Side-chain changes in a minibinder against an SsuA/THI5-like domain-containing protein

An arginine at the end of a helix marked the binding site on the target, an SsuA/THI5-like domain-containing protein. Arginine offers a partner both a charged tip that donates hydrogen bonds and a long side chain against which aromatic rings can lie. An 86-residue minibinder directed at this site was altered stepwise, and each mutant was compared with the baseline, the best design up to that point. All structures and effects on binding described here were computed, and none has been checked by experiment.

Target sequence: MRVSVVEPFHSVFYTPHYVALHLGHFADAGLEVDTRTGSGSTSTTRALIDGSAQVCLGGLMRSLDLADRGGRLLPHFAGVNSRNGFFLISRQPRPSFAWSEVVGRTVISFTGAPTPYQSMLTVLRRAGVDPARVAFVRDLAPVDAVAAFRSGRGDFIEVGQPTAEVLLDEGFHLAVSMGDATGPVPFSSYMTTPDRLRRDPELIVAFTRAVHRAQTWIATHDAKALTEVIAPSFADIPRAVCERAVGRYLAQGTWARDPLLRQPGYEYLVAIRTSSTRRWPSARCKRRRRAPSADALAAVGALRRSANRDRRDGRAGGALELQRLDDERELVHALGHQLVELQVLEDVNTVHDQENLVAG

Starting binder sequence: MSPSAENLTPAEQARVRRTAARYARRIRAARSTEEIMDLIEDFIFESDFNRDHFFYFFDQLLERLRDSSPETRAAVRQEHYIMFGA

Predicted complex (target, then binder):
Amino acid sequence: MRVSVVEPFHSVFYTPHYVALHLGHFADAGLEVDTRTGSGSTSTTRALIDGSAQVCLGGLMRSLDLADRGGRLLPHFAGVNSRNGFFLISRQPRPSFAWSEVVGRTVISFTGAPTPYQSMLTVLRRAGVDPARVAFVRDLAPVDAVAAFRSGRGDFIEVGQPTAEVLLDEGFHLAVSMGDATGPVPFSSYMTTPDRLRRDPELIVAFTRAVHRAQTWIATHDAKALTEVIAPSFADIPRAVCERAVGRYLAQGTWARDPLLRQPGYEYLVAIRTSSTRRWPSARCKRRRRAPSADALAAVGALRRSANRDRRDGRAGGALELQRLDDERELVHALGHQLVELQVLEDVNTVHDQENLVAG
Amino acid sequence: MSPSAENLTPAEQARVRRTAARYARRIRAARSTEEIMDLIEDFIFESDFNRDHFFYFFDQLLERLRDSSPETRAAVRQEHYIMFGA
């Protein structure tokens, strides 16, 4: 079965995808995966919805944004990054970095996805720093942002890997790991559409199993082994640079160990979303944030439970069982506990309920 | 009465109409259908509009673009369908 996958930017941050690809885990699951890079999280969302891609890899925040606006639901079915994968690089050494050091300074933001910036706002506020006191540059595409920083613009830049390691080699400095500063959070996952999940559940099961095999393999191998596996997808990066970038992610526990998206991490992501919009005009943000589709979290849980039932019952795969579910309520029931939690958050987000609501 | 406006207060309706007028002008100035679609997507993700606001917004936007090319109107309808399933 052919599967088109779109990533929002090309980075070693997505190493688990490339491990699954290059070790043949997708092929062994009967999937012919074609991977392409979009022009940021907006273009990957469009590709998924218009059907030019069947699966997107990226942050859950874009799906929260769309659901919060009453748009299409984008179920997330397999976790990939369980920490923020970005780094704040400084022009000058900052060996005992404190967030007060960005006050009155220029920070060049990453614009390829919304979550890196929103996470920084959250971290600044927790540190008692008003984000309005920071001069953010938010109008540059990632390539242009790096070029501007190299040419002397900005005191800090937020980048992912391998760009962070490249800048360190050029004599710039690591001020802070945003993975450490933000803490555990479901930062990236695979997502699909409700129609794809209903119509082709076997694809989602097979895809999730391949990702889980990659995660199991990563848990027992070092940065050198990971780098050797993914090198065909990062041939334009010096091997030593790639290995340091991979090693940094591995050491900080960036990659999820299993595909499950768990409630406490999800609740923190929702809190980041909510906190990041507090200073917006009241007319702009009158509603509480809605979670992405309940189907995303339930799909991971139900697909894994369906696989276990198939092994116990000796019948055809769990995908056959999901294909028999014609009613969304039955699908929601079979997908498990996390659907209920998302439905509760969805109820809070309605216009009528928001005016009369106690926190729910 | 239009179903797209039924859940909005008069003040909300007026805000949506002003926003649609502003985006109609920007869309008329756009140089390609790709630019139109990107403009609308950026607005969807930057705004505080909910589902009811967006249904009314797209109705009002298409009304203001009724004399624009079929290609322009199709790009707007396509983004509405892609993002909201309308």
């Amino acid at each position: 079965m052919r599967v088109s996958v779109v990533e929002p930017f090309h980075s070693v941050f997505y190493t688990p995808h490339y491990v699954a690809l290059h070790l043949g885990h997708f092929a062994d699951a009967g999937l012919e995966v074609d991977t392409r890079t979009g022009s940021g999280s907006t273009s990957t969302t469009r590709a998924l919805i218009d059907g030019s891609a069947q699966v997107c890899l990226g942050g859950l925040m874009r799906s929260l944004d769309l659901a919060d606006r009453g748009g299409r639901l984008l179920p997330h079915f397999a976790g990939v990054n369980s920490r923020n994968g970005f780094f704040l690089i400084s022009r000058q050494p900052r060996p005992s970095f404190a967030w007060s050091e960005v006050v009155g300074r220029t920070v060049i933001s990453f614009t390829g996805a919304p979550t890196p910036y929103q996470s920084m706002l959250t971290v600044l506020r927790r540190a008692g720093v008003d984000p309005a006191r920071v001069a953010f540059v938010r109008d540059l595409a990632p390539v242009d942002a790096v070029a501007a920083f190299r040419s002397g613009r900005g005191d800090f830049i937020e980048v992912g890997q391998p760009t962070a390691e490249v800048l360190l080699d050029e004599g710039f400095h690591l001020a802070v790991s945003m993975g450490d500063a933000t803490g555990p959070v479901p930062f990236s996952s695979y997502m699909t559409t409700p129609d794809r999940l209903r119509r082709d559940p076997e694809l989602i099961v097979a895809f999730t199993r391949a990702v889980h095999r990659a995660q199991t393999w990563i848990a027992t191998h070092d940065a050198k082994a990971l780098t050797e596996v993914i090198a065909p997808s990062f041939a334009d990066i010096p091997r030593a640079v790639c290995e340091r970038a991979v090693g940094r992610y591995l050491a900080q526990g960036t990659w999820a160990r299993d595909p499950l998206l768990r409630q406490p991490g999800y609740e923190y992501l929702v809190a980041i979303r909510t906190s990041s919009t507090r200073r917006w005009p009241s007319a702009r943000c009158k509603r509480r944030r809605r979670a992405p589709s309940a189907d995303a979290l339930a799909a991971v849980g139900a697909l894994r439970r369906s696989a276990n039932r198939d092994r116990r019952d000796g019948r055809a795969g769990g995908a056959l069982e999901l294909q028999r579910l014609d009613d969304e309520r039955e699908l929601v029931h079979a997908l498990g506990h996390q659907l209920v939690e998302l439905q509760v958050l969805e109820d809070v987000n309605t216009v009528h309920d928001q005016e009369n609501l106690v926190a729910g | 009465m239009s179903p797209s406006a039924e859940n909005l207060t008069p003040a909300e309706q007026a805000r949506v109409r002003r926003t649609a007028a502003r985006y109609a002008r920007r869309i008329r100035a756009a140089r390609s259908t790709e630019e139109i679609m990107d403009l609308i997507e950026d607005f969807i993700f930057e705004s505080d509009f909910n589902r009811d606001h967006f249904f009314y917004f797209f109705d009002q936007l298409l009304e203001r673009l009724r004399d624009s090319s079929p290609e322009t109107r199709a790009a707007v309808r396509q983004e509405h369908y892609i993002m909201f399933g309308a």

In the starting model, that arginine, target Arg69, formed hydrogen bonds with the binder backbone at Ile44, Ser47 and Arg51 and lay against binder Phe54. From binder helix 2, Phe45 rested on target Arg62, Asp65 and Leu66. Binder residues Tyr81 to Phe84, in helix 4, covered target Ile49, Leu66 and the loop from Gly70 to Arg72. Target Arg46 formed salt bridges with binder Asp38, Glu41 and Glu79.

1. Phe49Leu/Ile82Met ranked far worse than the starting design, which remained the baseline. Binder Phe49, in a loop, had only grazed target Arg69, whereas Ile82 in helix 4 had rested on target Ile49 and Asp50 and bonded through its backbone to target Arg72. The mutant could not be placed reliably on the target. Flexible methionine may have been a poor substitute for the compact, branched isoleucine, but the loss of the ring at position 49 could also have contributed.

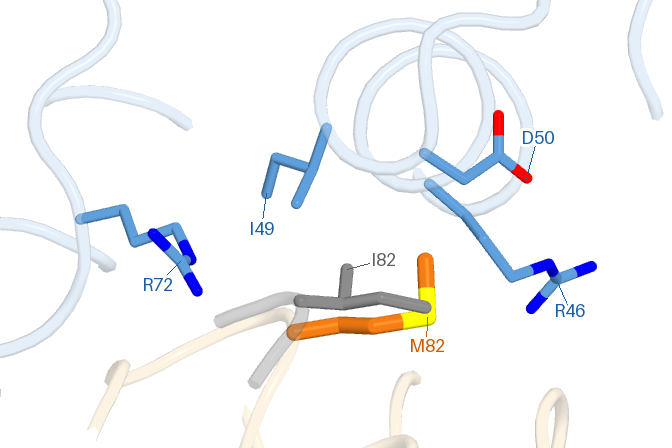
Ile82Met is shown near target Arg46, Ile49, Asp50 and Arg72, with the old side chain in gray, the new one in orange and target residues in blue. Dashes in these pictures mark polar contacts in a single prediction; the text follows the consensus of the predictions, so the two can differ.

2. Phe54Tyr/Glu79Arg was predicted to destabilize the complex greatly and was discarded. Binder Phe54, in helix 3, had lain against target Arg69, and Glu79, in helix 4, had paired with target Arg46. No dependable binding arrangement emerged for the mutant. A positive charge facing Arg46 could have been repelled, and the added hydroxyl could have fitted poorly beside Arg69; the two effects were not separated.

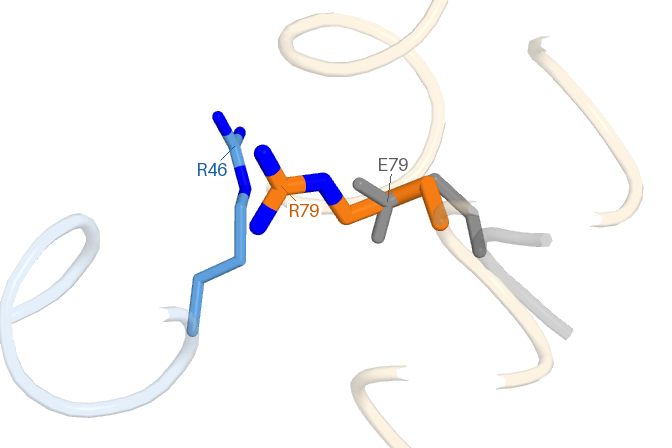
Glu79Arg is shown beside target Arg46, with the mutant overlaid on the baseline pose.

3. Gln78Asp/Glu79Thr was far superior by the score and became the baseline. Of these helix 4 positions, 78 had no persistent contact with the target before or after, and 79 gave up its salt bridge to target Arg46 without finding another partner. The binder shifted, so that its Ile82 now lay on target Thr42, Thr45 and Arg46. The contacts of the changed residues did not explain the gain, which may have come from the new seating. The salt bridge at position 79 was evidently dispensable in the model.

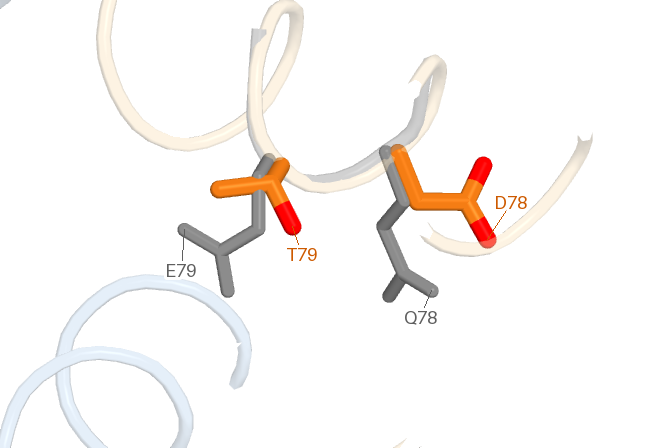
Gln78Asp and Glu79Thr are shown with the old binder overlaid on the new pose and no target residue near enough to draw.

4. Against this new baseline, Asp48Pro/Ile82Glu ranked much worse and was dropped. Binder Asp48, in a loop, had made no lasting contact, while Ile82 had lain along the target helix bearing Thr42, Thr45 and Arg46. The mutant's position on the target was uncertain. Burying a carboxylate where a hydrocarbon had fitted was probably costly, even with an arginine nearby. Proline may also have distorted the loop next to binder Ser47, whose backbone bonded to target Arg69.

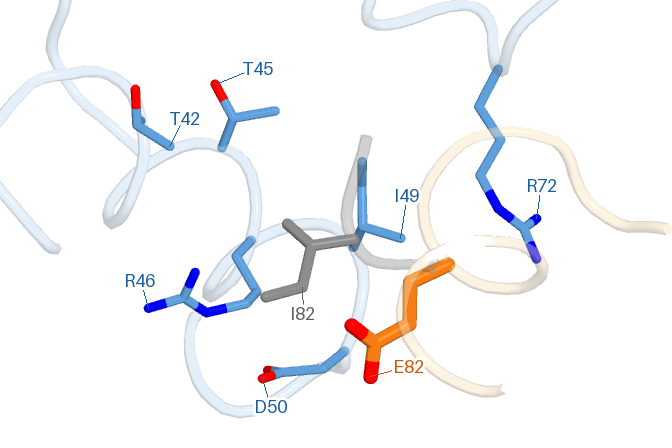
Ile82Glu is shown among target Thr42, Thr45, Arg46, Ile49, Asp50 and Arg72.

5. His53Val/Phe54Lys proved markedly inferior by the score, and the baseline stood. In binder helix 3, His53 had no regular partner on the target, but Phe54 had leaned on target Arg69. Modeling gave no trustworthy complex for the mutant. Lysine would have replaced a flat ring with a like charge next to the arginine, a plausible cause of the loss, although valine, a weak helix former, may have unsettled the helix as well.

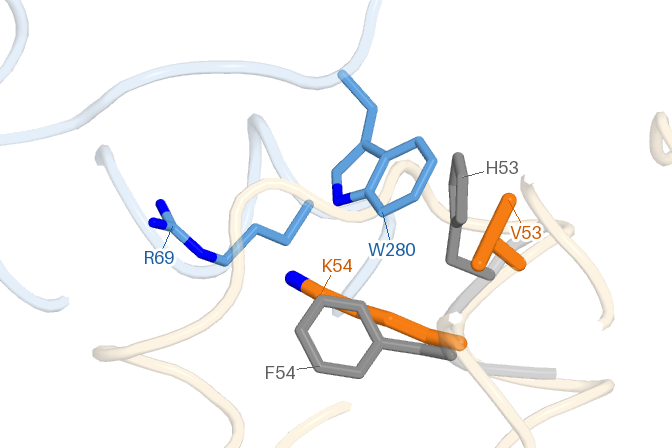
His53Val and Phe54Lys are shown near target Arg69 and Trp280, with the mutant superimposed on the baseline pose.

6. A large destabilization of the complex was predicted for Phe54Met/Phe84Leu, which was not kept. Binder Met54 still touched target Arg69, but Leu84 in helix 4 also lay on Arg69, whereas Phe84 had covered target Gly70 and Gly71. The binder moved, losing the hydrogen bonds from its Arg51 to target Gly70 and from its Tyr81 backbone to target Arg72. Binder Phe45 left target Asp65 and met target Thr42. Glycines expose flat stretches of backbone, which a ring probably covered better than leucine could, but either change may have driven the movement.

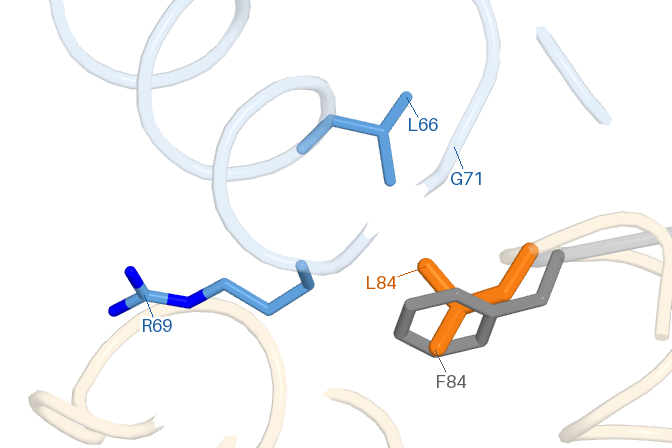
Phe84Leu is shown with target Leu66, Arg69 and Gly71, the old binder being overlaid on the new pose.

7. Tyr81Asp/Phe84Glu ranked far worse and left the baseline in place. Binder Tyr81 had bonded through its backbone to target Arg72, and Phe84 had covered the target's glycine pair. The mutant found no well-defined placement. Both changes traded a broad aromatic surface for a smaller, strongly hydrated acid, and any attraction to the nearby target arginines apparently did not compensate.

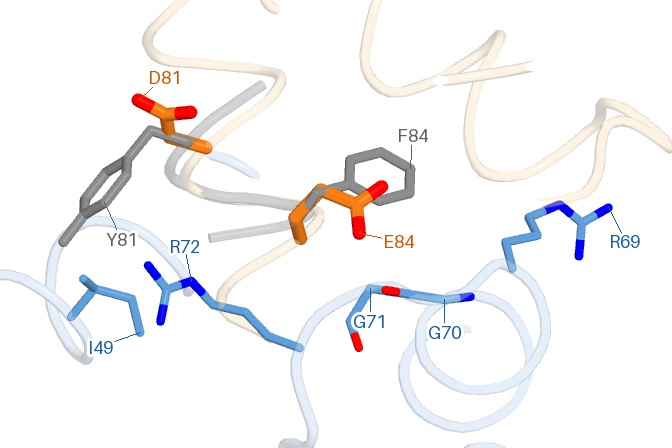
Tyr81Asp and Phe84Glu are shown on the baseline pose, near target Ile49 and the stretch from Arg69 to Arg72.

8. Glu6Arg/Asp42Gln was predicted to stabilize the complex, and both changes entered the baseline. In the loop near the binder's amino terminus, Glu6 had lacked a consistent contact, whereas Arg6 reached target Ala359. In helix 2, Gln42 only brushed target Arg138, as Asp42 had done. The longer reach of arginine may have added useful surface, and glutamine generally suits a helix better than aspartate does. Neither change was tested alone, so the gain belonged to the pair.

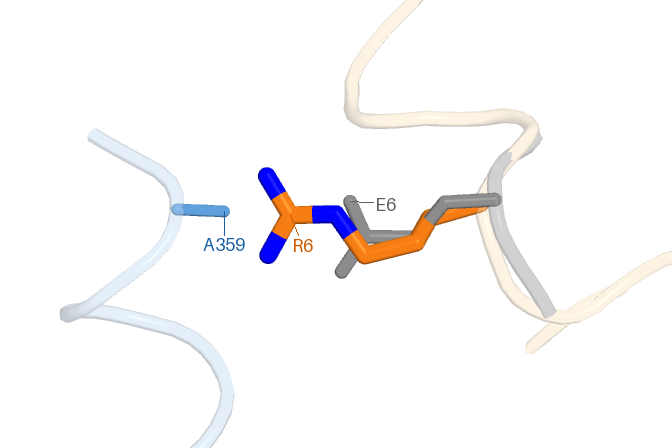
Glu6Arg is shown beside target Ala359, with the old binder superimposed on the new pose.

9. By the score, Glu41Lys/Gln42Asn was greatly inferior, and it was set aside. Binder Glu41, in helix 2, had formed hydrogen bonds with target Ser41 and Thr42 and a salt bridge with target Arg62; Gln42 had been at the margin of target Arg138. The mutant yielded no reliable complex. Charge reversal seemed the likelier cause, since a lysine side chain cannot accept hydrogen bonds and would repel Arg62, but a contribution from asparagine could not be excluded.

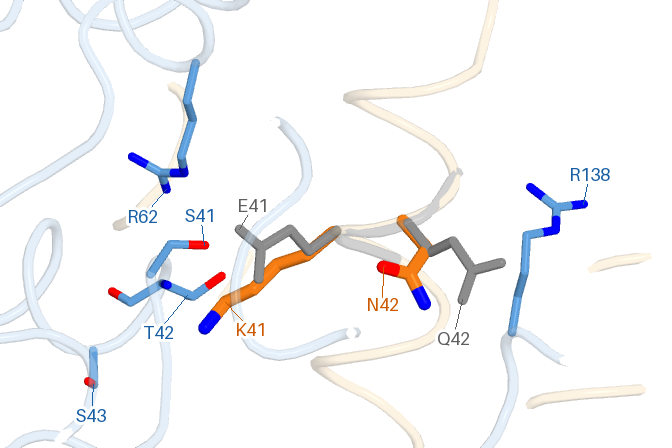
Glu41Lys and Gln42Asn are overlaid on the baseline pose, with target Ser41, Thr42, Ser43, Arg62 and Arg138.

10. Phe49Asn/Arg51Ile ranked much worse and was not carried forward. Binder Phe49 had made only glancing contact with target Arg69. Arg51, in helix 3, had joined target Arg69 backbone to backbone, touched and hydrogen-bonded to target Gly70, and formed a salt bridge with target Asp353. How the mutant would sit was unresolved. Isoleucine could supply none of the polar side-chain interactions, which may account for the loss, though Phe49 might also have supported the binder's own loop.

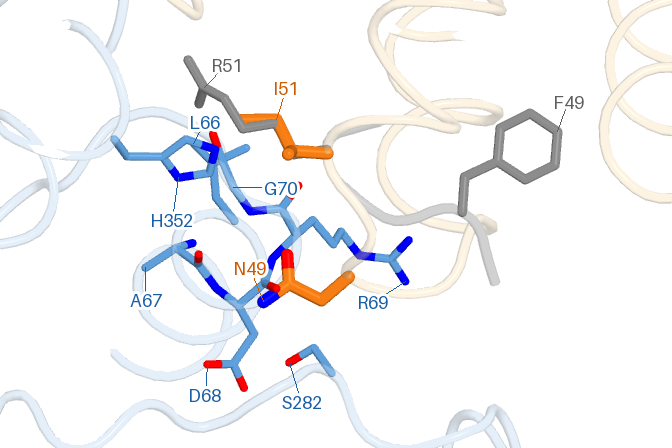
Phe49Asn and Arg51Ile are shown on the baseline pose, near target Leu66 to Gly70, Ser282 and His352.

11. Arg51Gln/Ile82Gln was predicted to destabilize the complex severely, so the baseline was retained. Binder Gln51 kept the backbone bond to target Arg69 and still touched target Gly70, but lost the hydrogen bond to that glycine and the salt bridge to target Asp353. Binder Gln82 kept its backbone bond to target Arg72 while exchanging target Thr45 for Ile49. Farther away, binder Phe45 lost its links to target Arg69 and Pro114, and binder Glu46 its salt bridge to target Arg138. Preserving the backbone bonds at the changed positions was thus insufficient, suggesting that one or both side chains mattered.

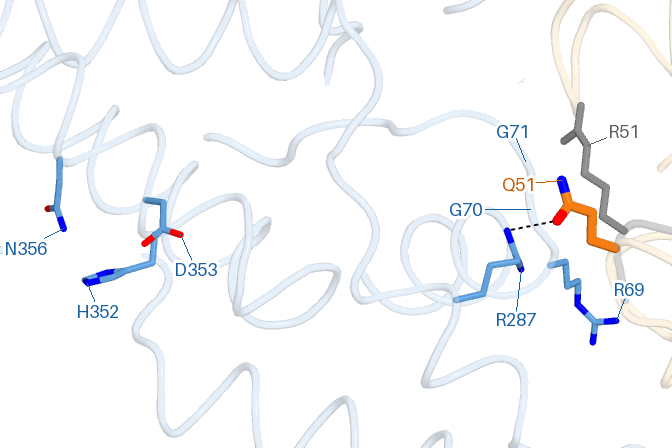
Arg51Gln is shown with surrounding target residues, including Arg69, Gly70, Gly71 and Asp353.

12. Glu41Ser/Tyr81His was far inferior by the score and was rejected. Binder Ser41 scarcely reached target Thr42 and Arg46, and lacked the glutamate's hydrogen bonds and salt bridge. Binder His81 made no sustained contact, whereas Tyr81 had engaged target Ile49 and Arg72. As the binder shifted, its Asp38 paired with target Arg46 and its Gln42 bonded to target Thr42, but contacts with target Thr45, Pro114 and Arg138 were lost. The shorter side chains probably could not hold the earlier arrangement, though their separate shares were unknown.

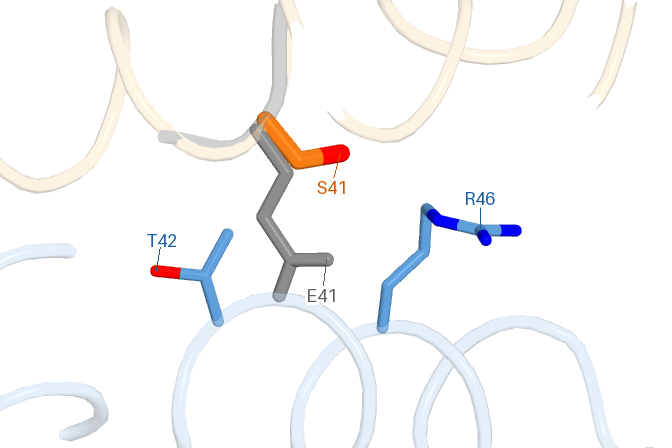
Glu41Ser is shown near target Thr42 and Arg46, with the old binder overlaid on the new pose.

13. Thr19Ser/Glu34Asp ranked better and became the baseline. Position 19, in binder helix 1, had no stable target contact with either side chain. In helix 2, Glu34 had only skimmed target Ser39, whereas Asp34 formed a hydrogen bond with it and a salt bridge with target Arg46. The shorter acid may have held its carboxylate in a better position for both partners, although an indirect effect of Ser19 remained possible.

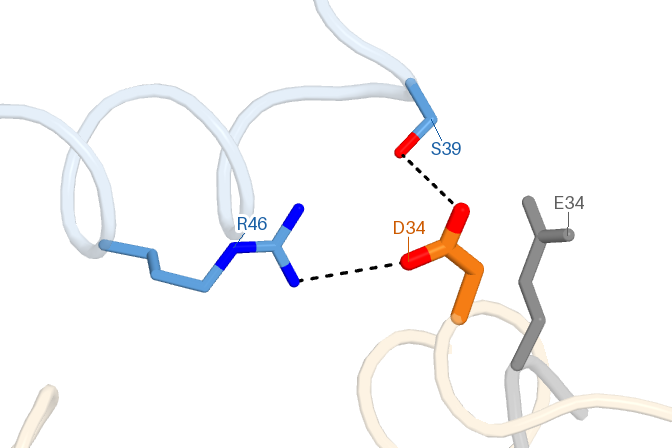
Glu34Asp is shown with target Ser39 and Arg46.

This last mutant was the best design overall and ranked far better than the start. It carried Glu6Arg/Thr19Ser/Glu34Asp/Asp42Gln/Gln78Asp/Glu79Thr, and its interface was predicted with confidence.

Final binder sequence: MSPSARNLTPAEQARVRRSAARYARRIRAARSTDEIMDLIEQFIFESDFNRDHFFYFFDQLLERLRDSSPETRAAVRDTHYIMFGA

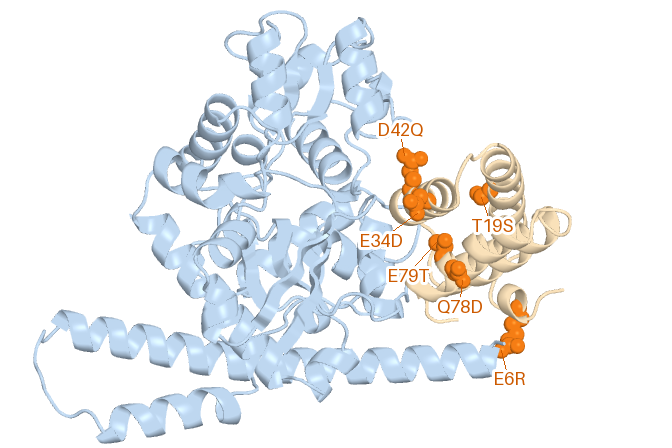
The whole final complex is shown with the target in pale blue, the binder in pale orange and the side chains that differ from the start as orange spheres.

The predictions favored a binder that met target Arg69 and Arg72 with backbone hydrogen bonds and set large, mostly nonpolar side chains around them: aromatic rings at binder positions 54, 81 and 84, and isoleucine at 82. Binder Phe45 and Met83 covered target Leu66, though neither was varied. Charge was favored where it had a specific partner, with binder Asp34 facing target Ser39 and Arg46, binder Glu41 facing target Thr42 and Arg62, and binder Arg51 bonding to the backbone of target Gly70. The binder pairs Arg6 with Gln42 and Asp78 with Thr79 were also preferred, for less evident reasons. Because changes came in pairs, these single-position preferences remain inferences. On that evidence, the changes to avoid were polar or flexible residues at 82, charged or nonaromatic residues at 54 and 84, smaller residues at 81, and loss of the acid at 41 or the arginine at 51.